The target was a DUF2795 domain-containing protein from the Parcubacteria group.

Target sequence: MSYTPMANINPGQVQQYLQGLNFPAEKDEIISNATEKGAGEDILGALRRLPDKSYDNTAEVNEEIGKGDTSE

Starting minibinder: SQSDEDDDEAIRLAVQYAPDYIKQLDNAVKRGKAKKLVKGLSKEFKMYGPKVGKIFEDFVEENGVMDKSDEEIKAAMAEFFDMLEEELAKR

All structures and outcomes here came from computational prediction, not from experiment.

## Variant 1: G40T + L41I

The G40T + L41I variant was predicted to bind far worse than the starting design. Both original residues, in binder helix 2, had only grazed target A59, and the variant could not be placed reliably. Two β-branched side chains may have strained the helix or crowded the interface.

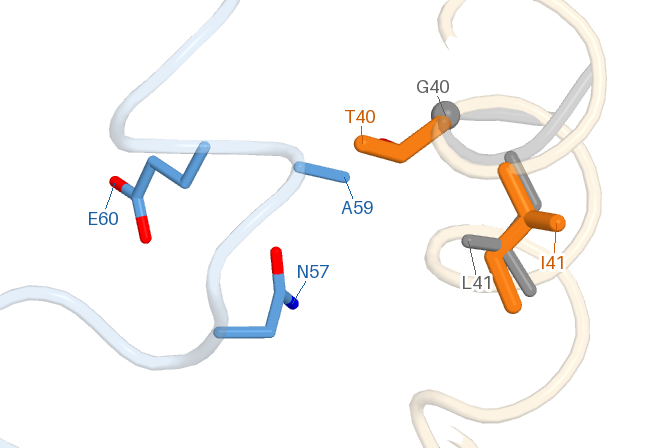
G40T + L41I overlaid on the earlier pose near target N57, A59 and E60, with old side chains gray, new ones orange and target residues blue. Each close-up shows one of several predicted models, with close polar atoms joined by dashes; the discussion ignores those that don't recur across predictions.

## Variant 2: D20R + K33E

D20R + K33E brought a large loss in predicted binding, leaving no dependable model of the complex. Binder D20 had rested against target Q19, and binder K33 had formed a salt bridge with target D56. Glutamate at 33 would face a like charge, a plausible cost, although both swaps reversed a charge.

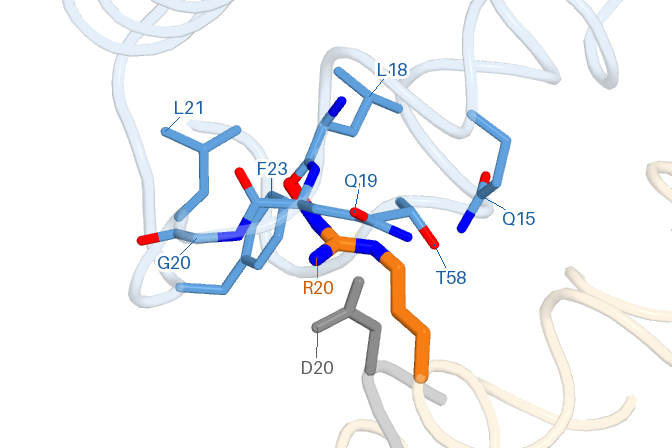
D20R near target Q15, Q19 and F23.

## Variant 3: K33L + Y48A

In silico, the affinity of K33L + Y48A fell steeply, and its pose was uncertain. Leucine could not keep the salt bridge to target D56, and alanine lacked the ring that had covered target P11 and G12. Either loss might have been responsible.

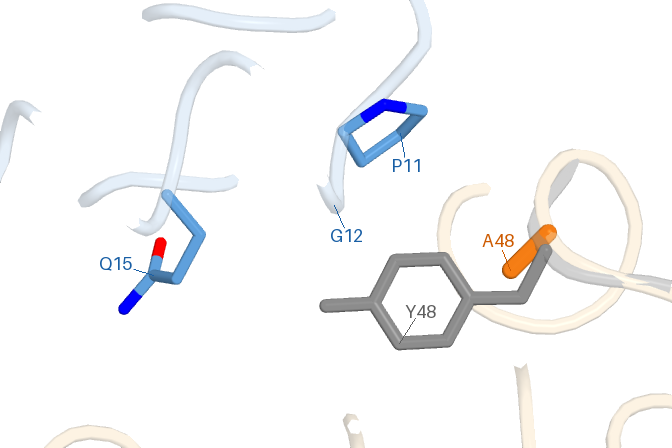
Y48A overlaid on the earlier pose beside target P11, G12 and Q15.

## Variant 4: Q24A + R31K

With Q24A + R31K, the design became a much weaker predicted binder with no clear docking position. Q24, in binder helix 1, had touched target F23, N57 and T58 and hydrogen-bonded to T58, including its backbone. Losing that amide probably cost more than shortening binder R31, which had leaned on target P24.

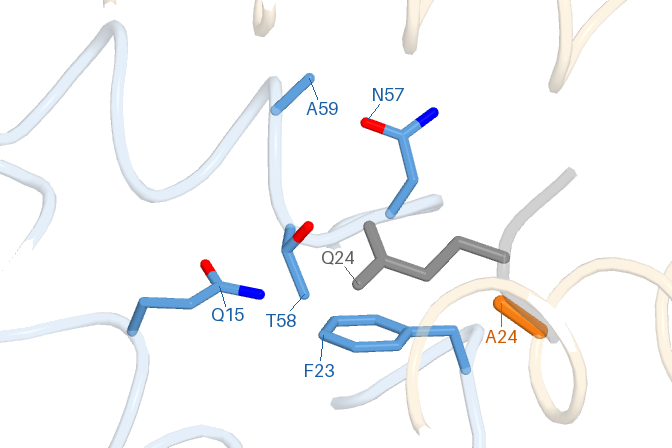
Q24A near target F23, N57 and T58.

## Variant 5: R31E + K33F + L37V + G40S

Next to the working design, still the starting sequence, R31E + K33F + L37V + G40S was predicted to bind far worse. No reliable pose emerged. The swaps removed two positive charges near target P24 and D56, shortened the leucine touching target N57 and added a hydroxyl near target A59. Their effects could not be separated.

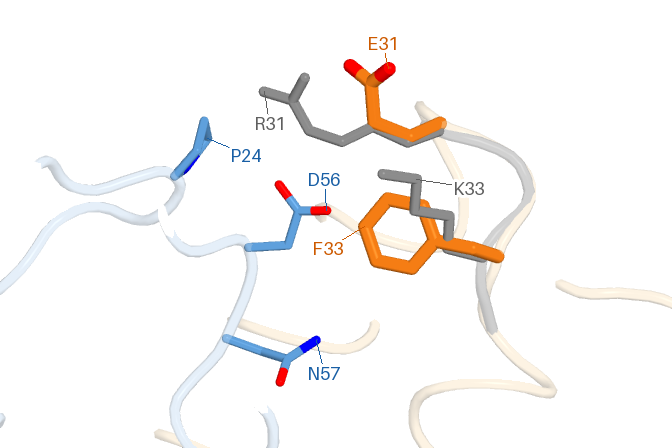
K33F + R31E overlaid on the earlier pose near target P24, D56 and N57.

## Variant 6: Y17V + Y21F + N27R + E44L

The Y17V + Y21F + N27R + E44L variant was predicted to bind about as well as the working design and was not kept. Binder V17 retained contact with target Q15 but lost the tyrosine's contacts with G12 and Q19. Binder F21 added target A59, and binder R27 added target N22 while preserving the hydrogen bond to the F23 backbone. Binder L44 traded a hydrogen bond to target N62 for packing across P11, A59 and N62. Gains and losses may have cancelled.

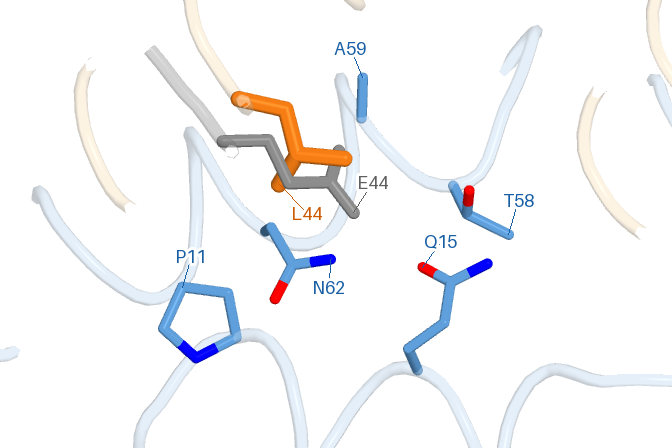
E44L near target P11, A59 and N62.

## Variant 7: Q24N + R31F

Q24N + R31F caused a large drop in computed binding, and the complex was poorly defined. Asparagine kept the amide but was one carbon shorter, perhaps too short to reach target T58. Phenylalanine also replaced the flexible, charged arginine beside target P24, so length alone could not be blamed.

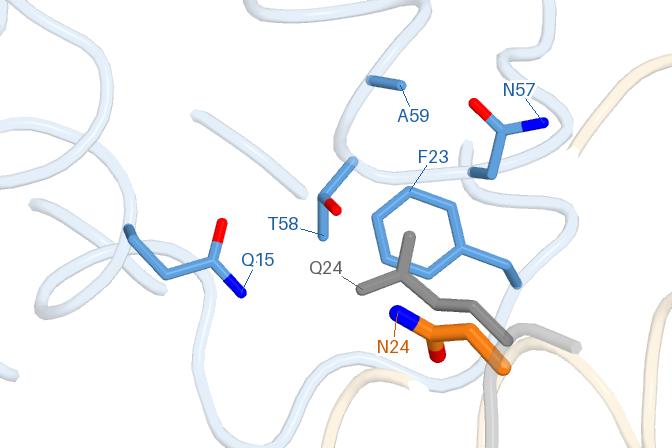
Q24N near target F23, N57 and T58.

## Variant 8: Q24L + K33R

Modelled affinity declined sharply with Q24L + K33R, again without a trustworthy pose. Arginine preserved the charge facing target D56, whereas leucine could not make side-chain hydrogen bonds to target T58. With alanine, asparagine and leucine all appearing in much weaker predictions, position 24 seemed to need both glutamine's reach and its polarity, though it was never changed alone.

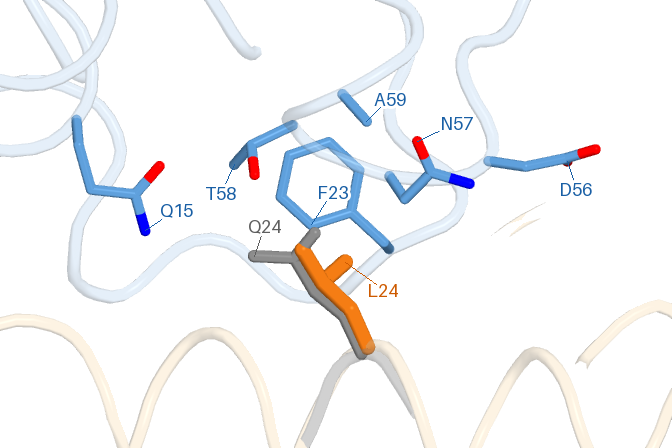
Q24L overlaid on the earlier pose near target F23, N57 and T58.

## Variant 9: Y17F + Y21F + G40D + D82A

Swapping in Y17F + Y21F + G40D + D82A gave a stronger predicted binder, which became the working design. Binder F17 lost the hydrogen bond to the target G12 backbone but lay against G12, Q15 and Q16, while binder F21 stayed on target Q15. Binder D40 touched and hydrogen-bonded to target N57, despite the like charge of target E60 nearby, showing that position 40 could accept a side chain. Position 82, in helix 4, made no lasting contact before or after.

Elsewhere, binder R31 gained a hydrogen bond to the target D56 backbone, binder L13 reached target G12, and binder E44 shifted from target P11 to A59. The new polar contacts may have helped, but no single swap could be credited.

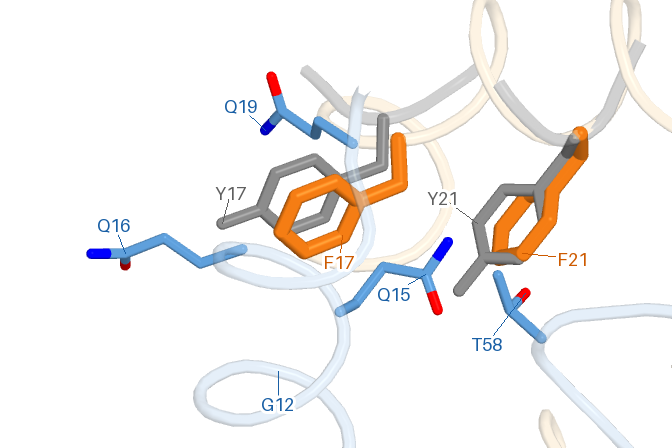
Y17F + Y21F near target G12, Q15, Q16 and Q19.

## Variant 10: D26K + E44L

Compared with the new working design, D26K + E44L was predicted to bind far better, and both swaps were carried forward. Binder E44 had hydrogen-bonded to target N62 and the A59 backbone. Leucine gave up those bonds and nestled against the same residues, probably sparing the cost of burying a carboxylate near an acidic surface.

Binder position 26 had no persistent contact, although lysine there may have improved overall charge complementarity. E44L had also appeared in the neutral variant 6, so its contribution seemed to depend on the accompanying swaps.

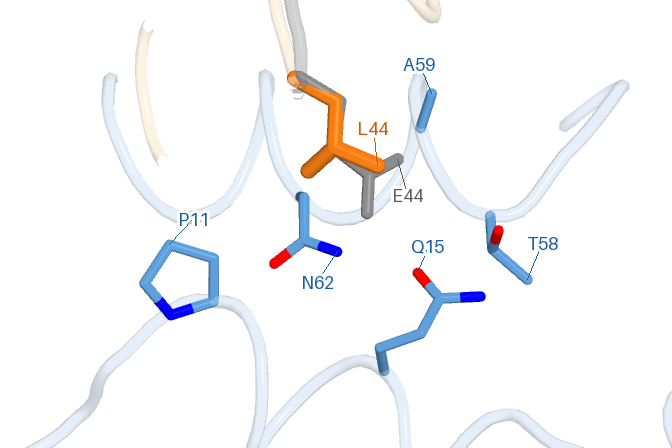
E44L beside target P11, A59 and N62.

## Variant 11: L13H + K33H

The L13H + K33H variant bound worse in the prediction. Binder H13 touched target G12 as leucine had. Binder H33, however, made only a hydrogen bond to target D56, where lysine had supplied packing and a salt bridge. A mostly neutral histidine was probably a poorer partner for the aspartate.

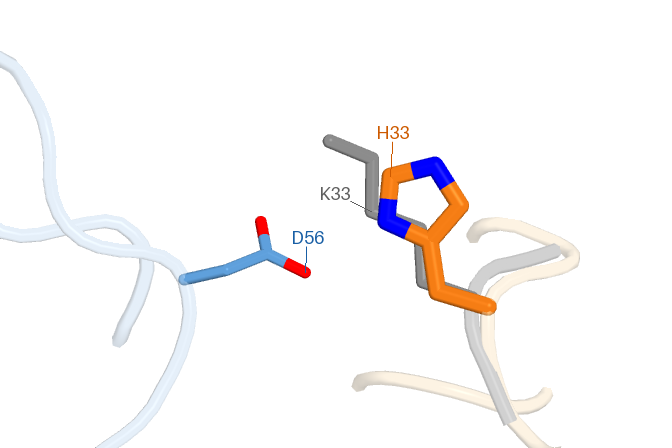
K33H beside target D56.

## Variant 12: K33P + K43R

The predicted consequence of K33P + K43R was a large loss of binding. Binder R43 kept the lysine's salt bridge to target E63, though not its packing. Binder P33 no longer engaged target D56, and binder L13, F17 and M47 lost contacts with target G12, Q19 and P11, respectively. Proline may have distorted helix 2 as well as removing the charge.

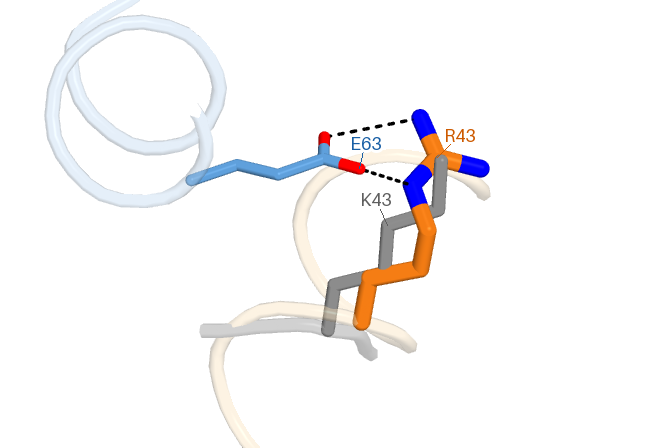
K43R beside target E63.

## Variant 13: L44S + M47W

In silico, affinity declined with L44S + M47W. Binder M47 had touched target P11 and N62, and tryptophan extended this to I9, N10, I65 and G66. Binder S44 kept target A59 but exchanged N62 for E63. The wider footprint did not pay off, perhaps because serine lacked leucine's nonpolar bulk or because the large indole fitted awkwardly.

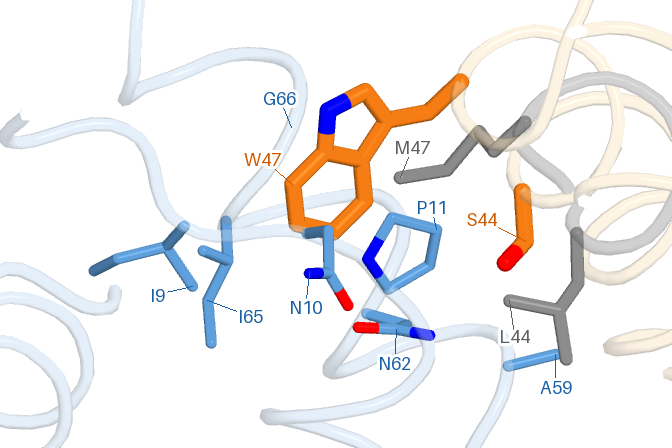
M47W + L44S near target I9, P11, A59, N62 and I65.

## Variant 14: F17L + R31K

F17L + R31K produced a weaker predicted binder. Binder F17 had spanned target G12, Q15, Q16 and Q19, whereas leucine reached only Q15. Binder K31 merely brushed target F23 and P24, losing arginine's salt bridge and backbone hydrogen bond to D56. Both swaps kept the general chemical class, suggesting that shape and reach mattered too.

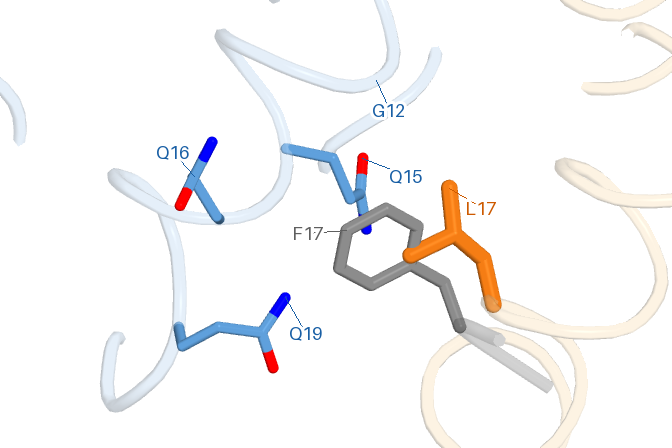
F17L near target G12, Q15, Q16 and Q19.

## Variant 15: F21G + K36Y + L44M + Y48E

Against the working design, F21G + K36Y + L44M + Y48E was predicted to bind far worse and could not be docked with confidence. The swaps removed the rings over target Q15 and P11 and altered the side chain against target A59 and N62. They also eliminated the charge with which binder K36 had bridged target D56 and E60. Any of these could have contributed.

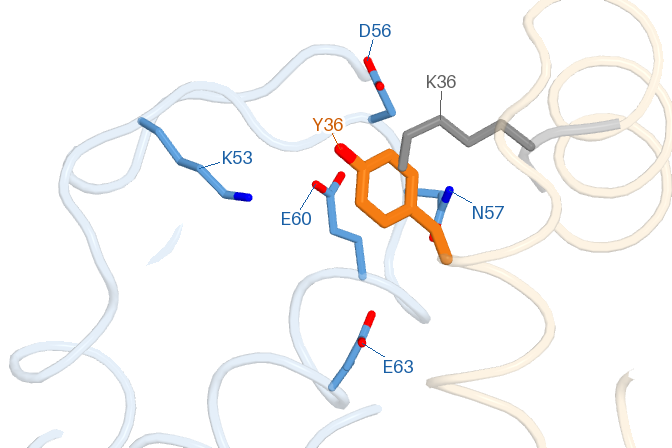
K36Y overlaid on the earlier pose near target D56, E60 and E63.

## Variant 16: R31S + M47H

The R31S + M47H variant was computed to bind worse. Binder S31 lost arginine's hold on target P24 and D56, and binder H47 kept target P11 but lost N62. Both replacements probably covered their sites less well than the long, flexible originals.

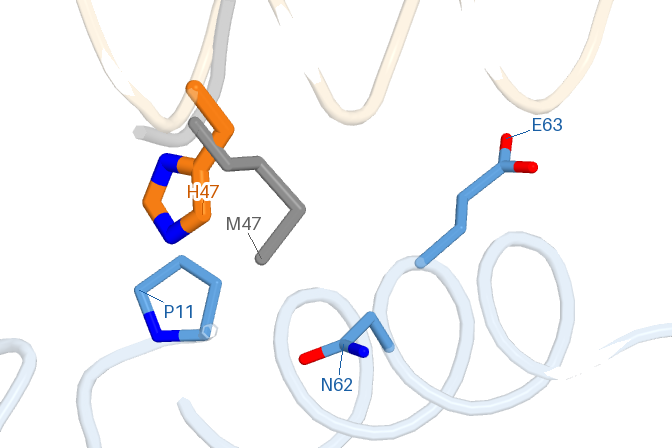
M47H near target P11, N62 and E63.

## Variant 17: D4E + Y48F

D4E + Y48F brought a gain in predicted binding, and both swaps were kept. Binder position 4 formed no stable contact with either side chain. Binder F48 kept the tyrosine's contact with target P11 and added Q15. Removing the hydroxyl may have let the ring settle more closely, although a contribution from D4E could not be excluded.

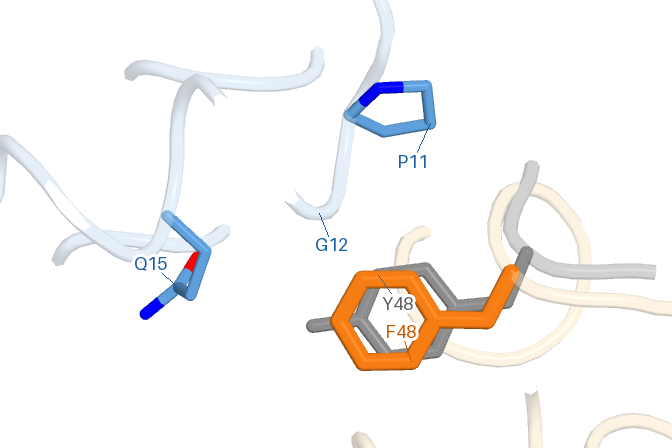
Y48F near target P11, G12 and Q15.

## The final design and the target's preferences

Variant 17 was the best overall, with a confidently modelled interface and far better predicted binding than the start. It carried D4E + Y17F + Y21F + D26K + G40D + E44L + Y48F + D82A.

Final sequence: SQSEEDDDEAIRLAVQFAPDFIKQLKNAVKRGKAKKLVKDLSKLFKMFGPKVGKIFEDFVEENGVMDKSDEEIKAAMAEFFAMLEEELAKR

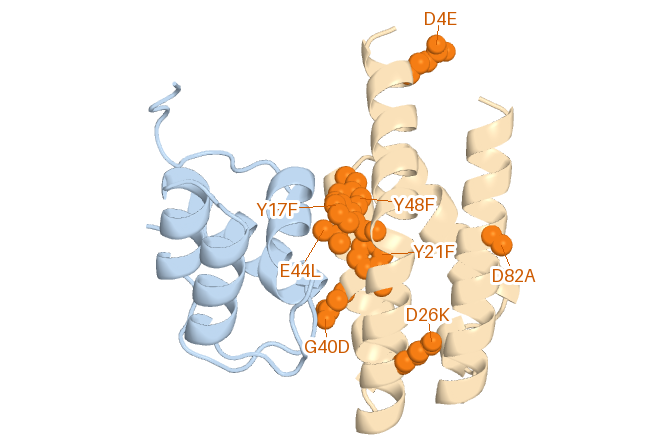
The final complex, with the target pale blue, the binder pale orange and side chains differing from the start shown as orange spheres.

The predictions favored nonpolar side chains over the target's P11–Q19 stretch and its A59 and N62: phenylalanine at binder positions 17, 21 and 48, leucine at 44 and methionine at 47. They favored precise polar contacts alongside these, with binder Q24 bonding to target T58 and binder D40 to target N57. Target D56, E60 and E63 were met by positive charges from binder R31, K33, K36 and K43.

The changes to avoid were replacing Q24, removing the charge at 33, shortening R31, giving up the aromatic rings and making position 44 small and polar. Because swaps were always tested together, these preferences remained inferences, best supported at positions 24, 31 and 33, where several different replacements accompanied predicted losses.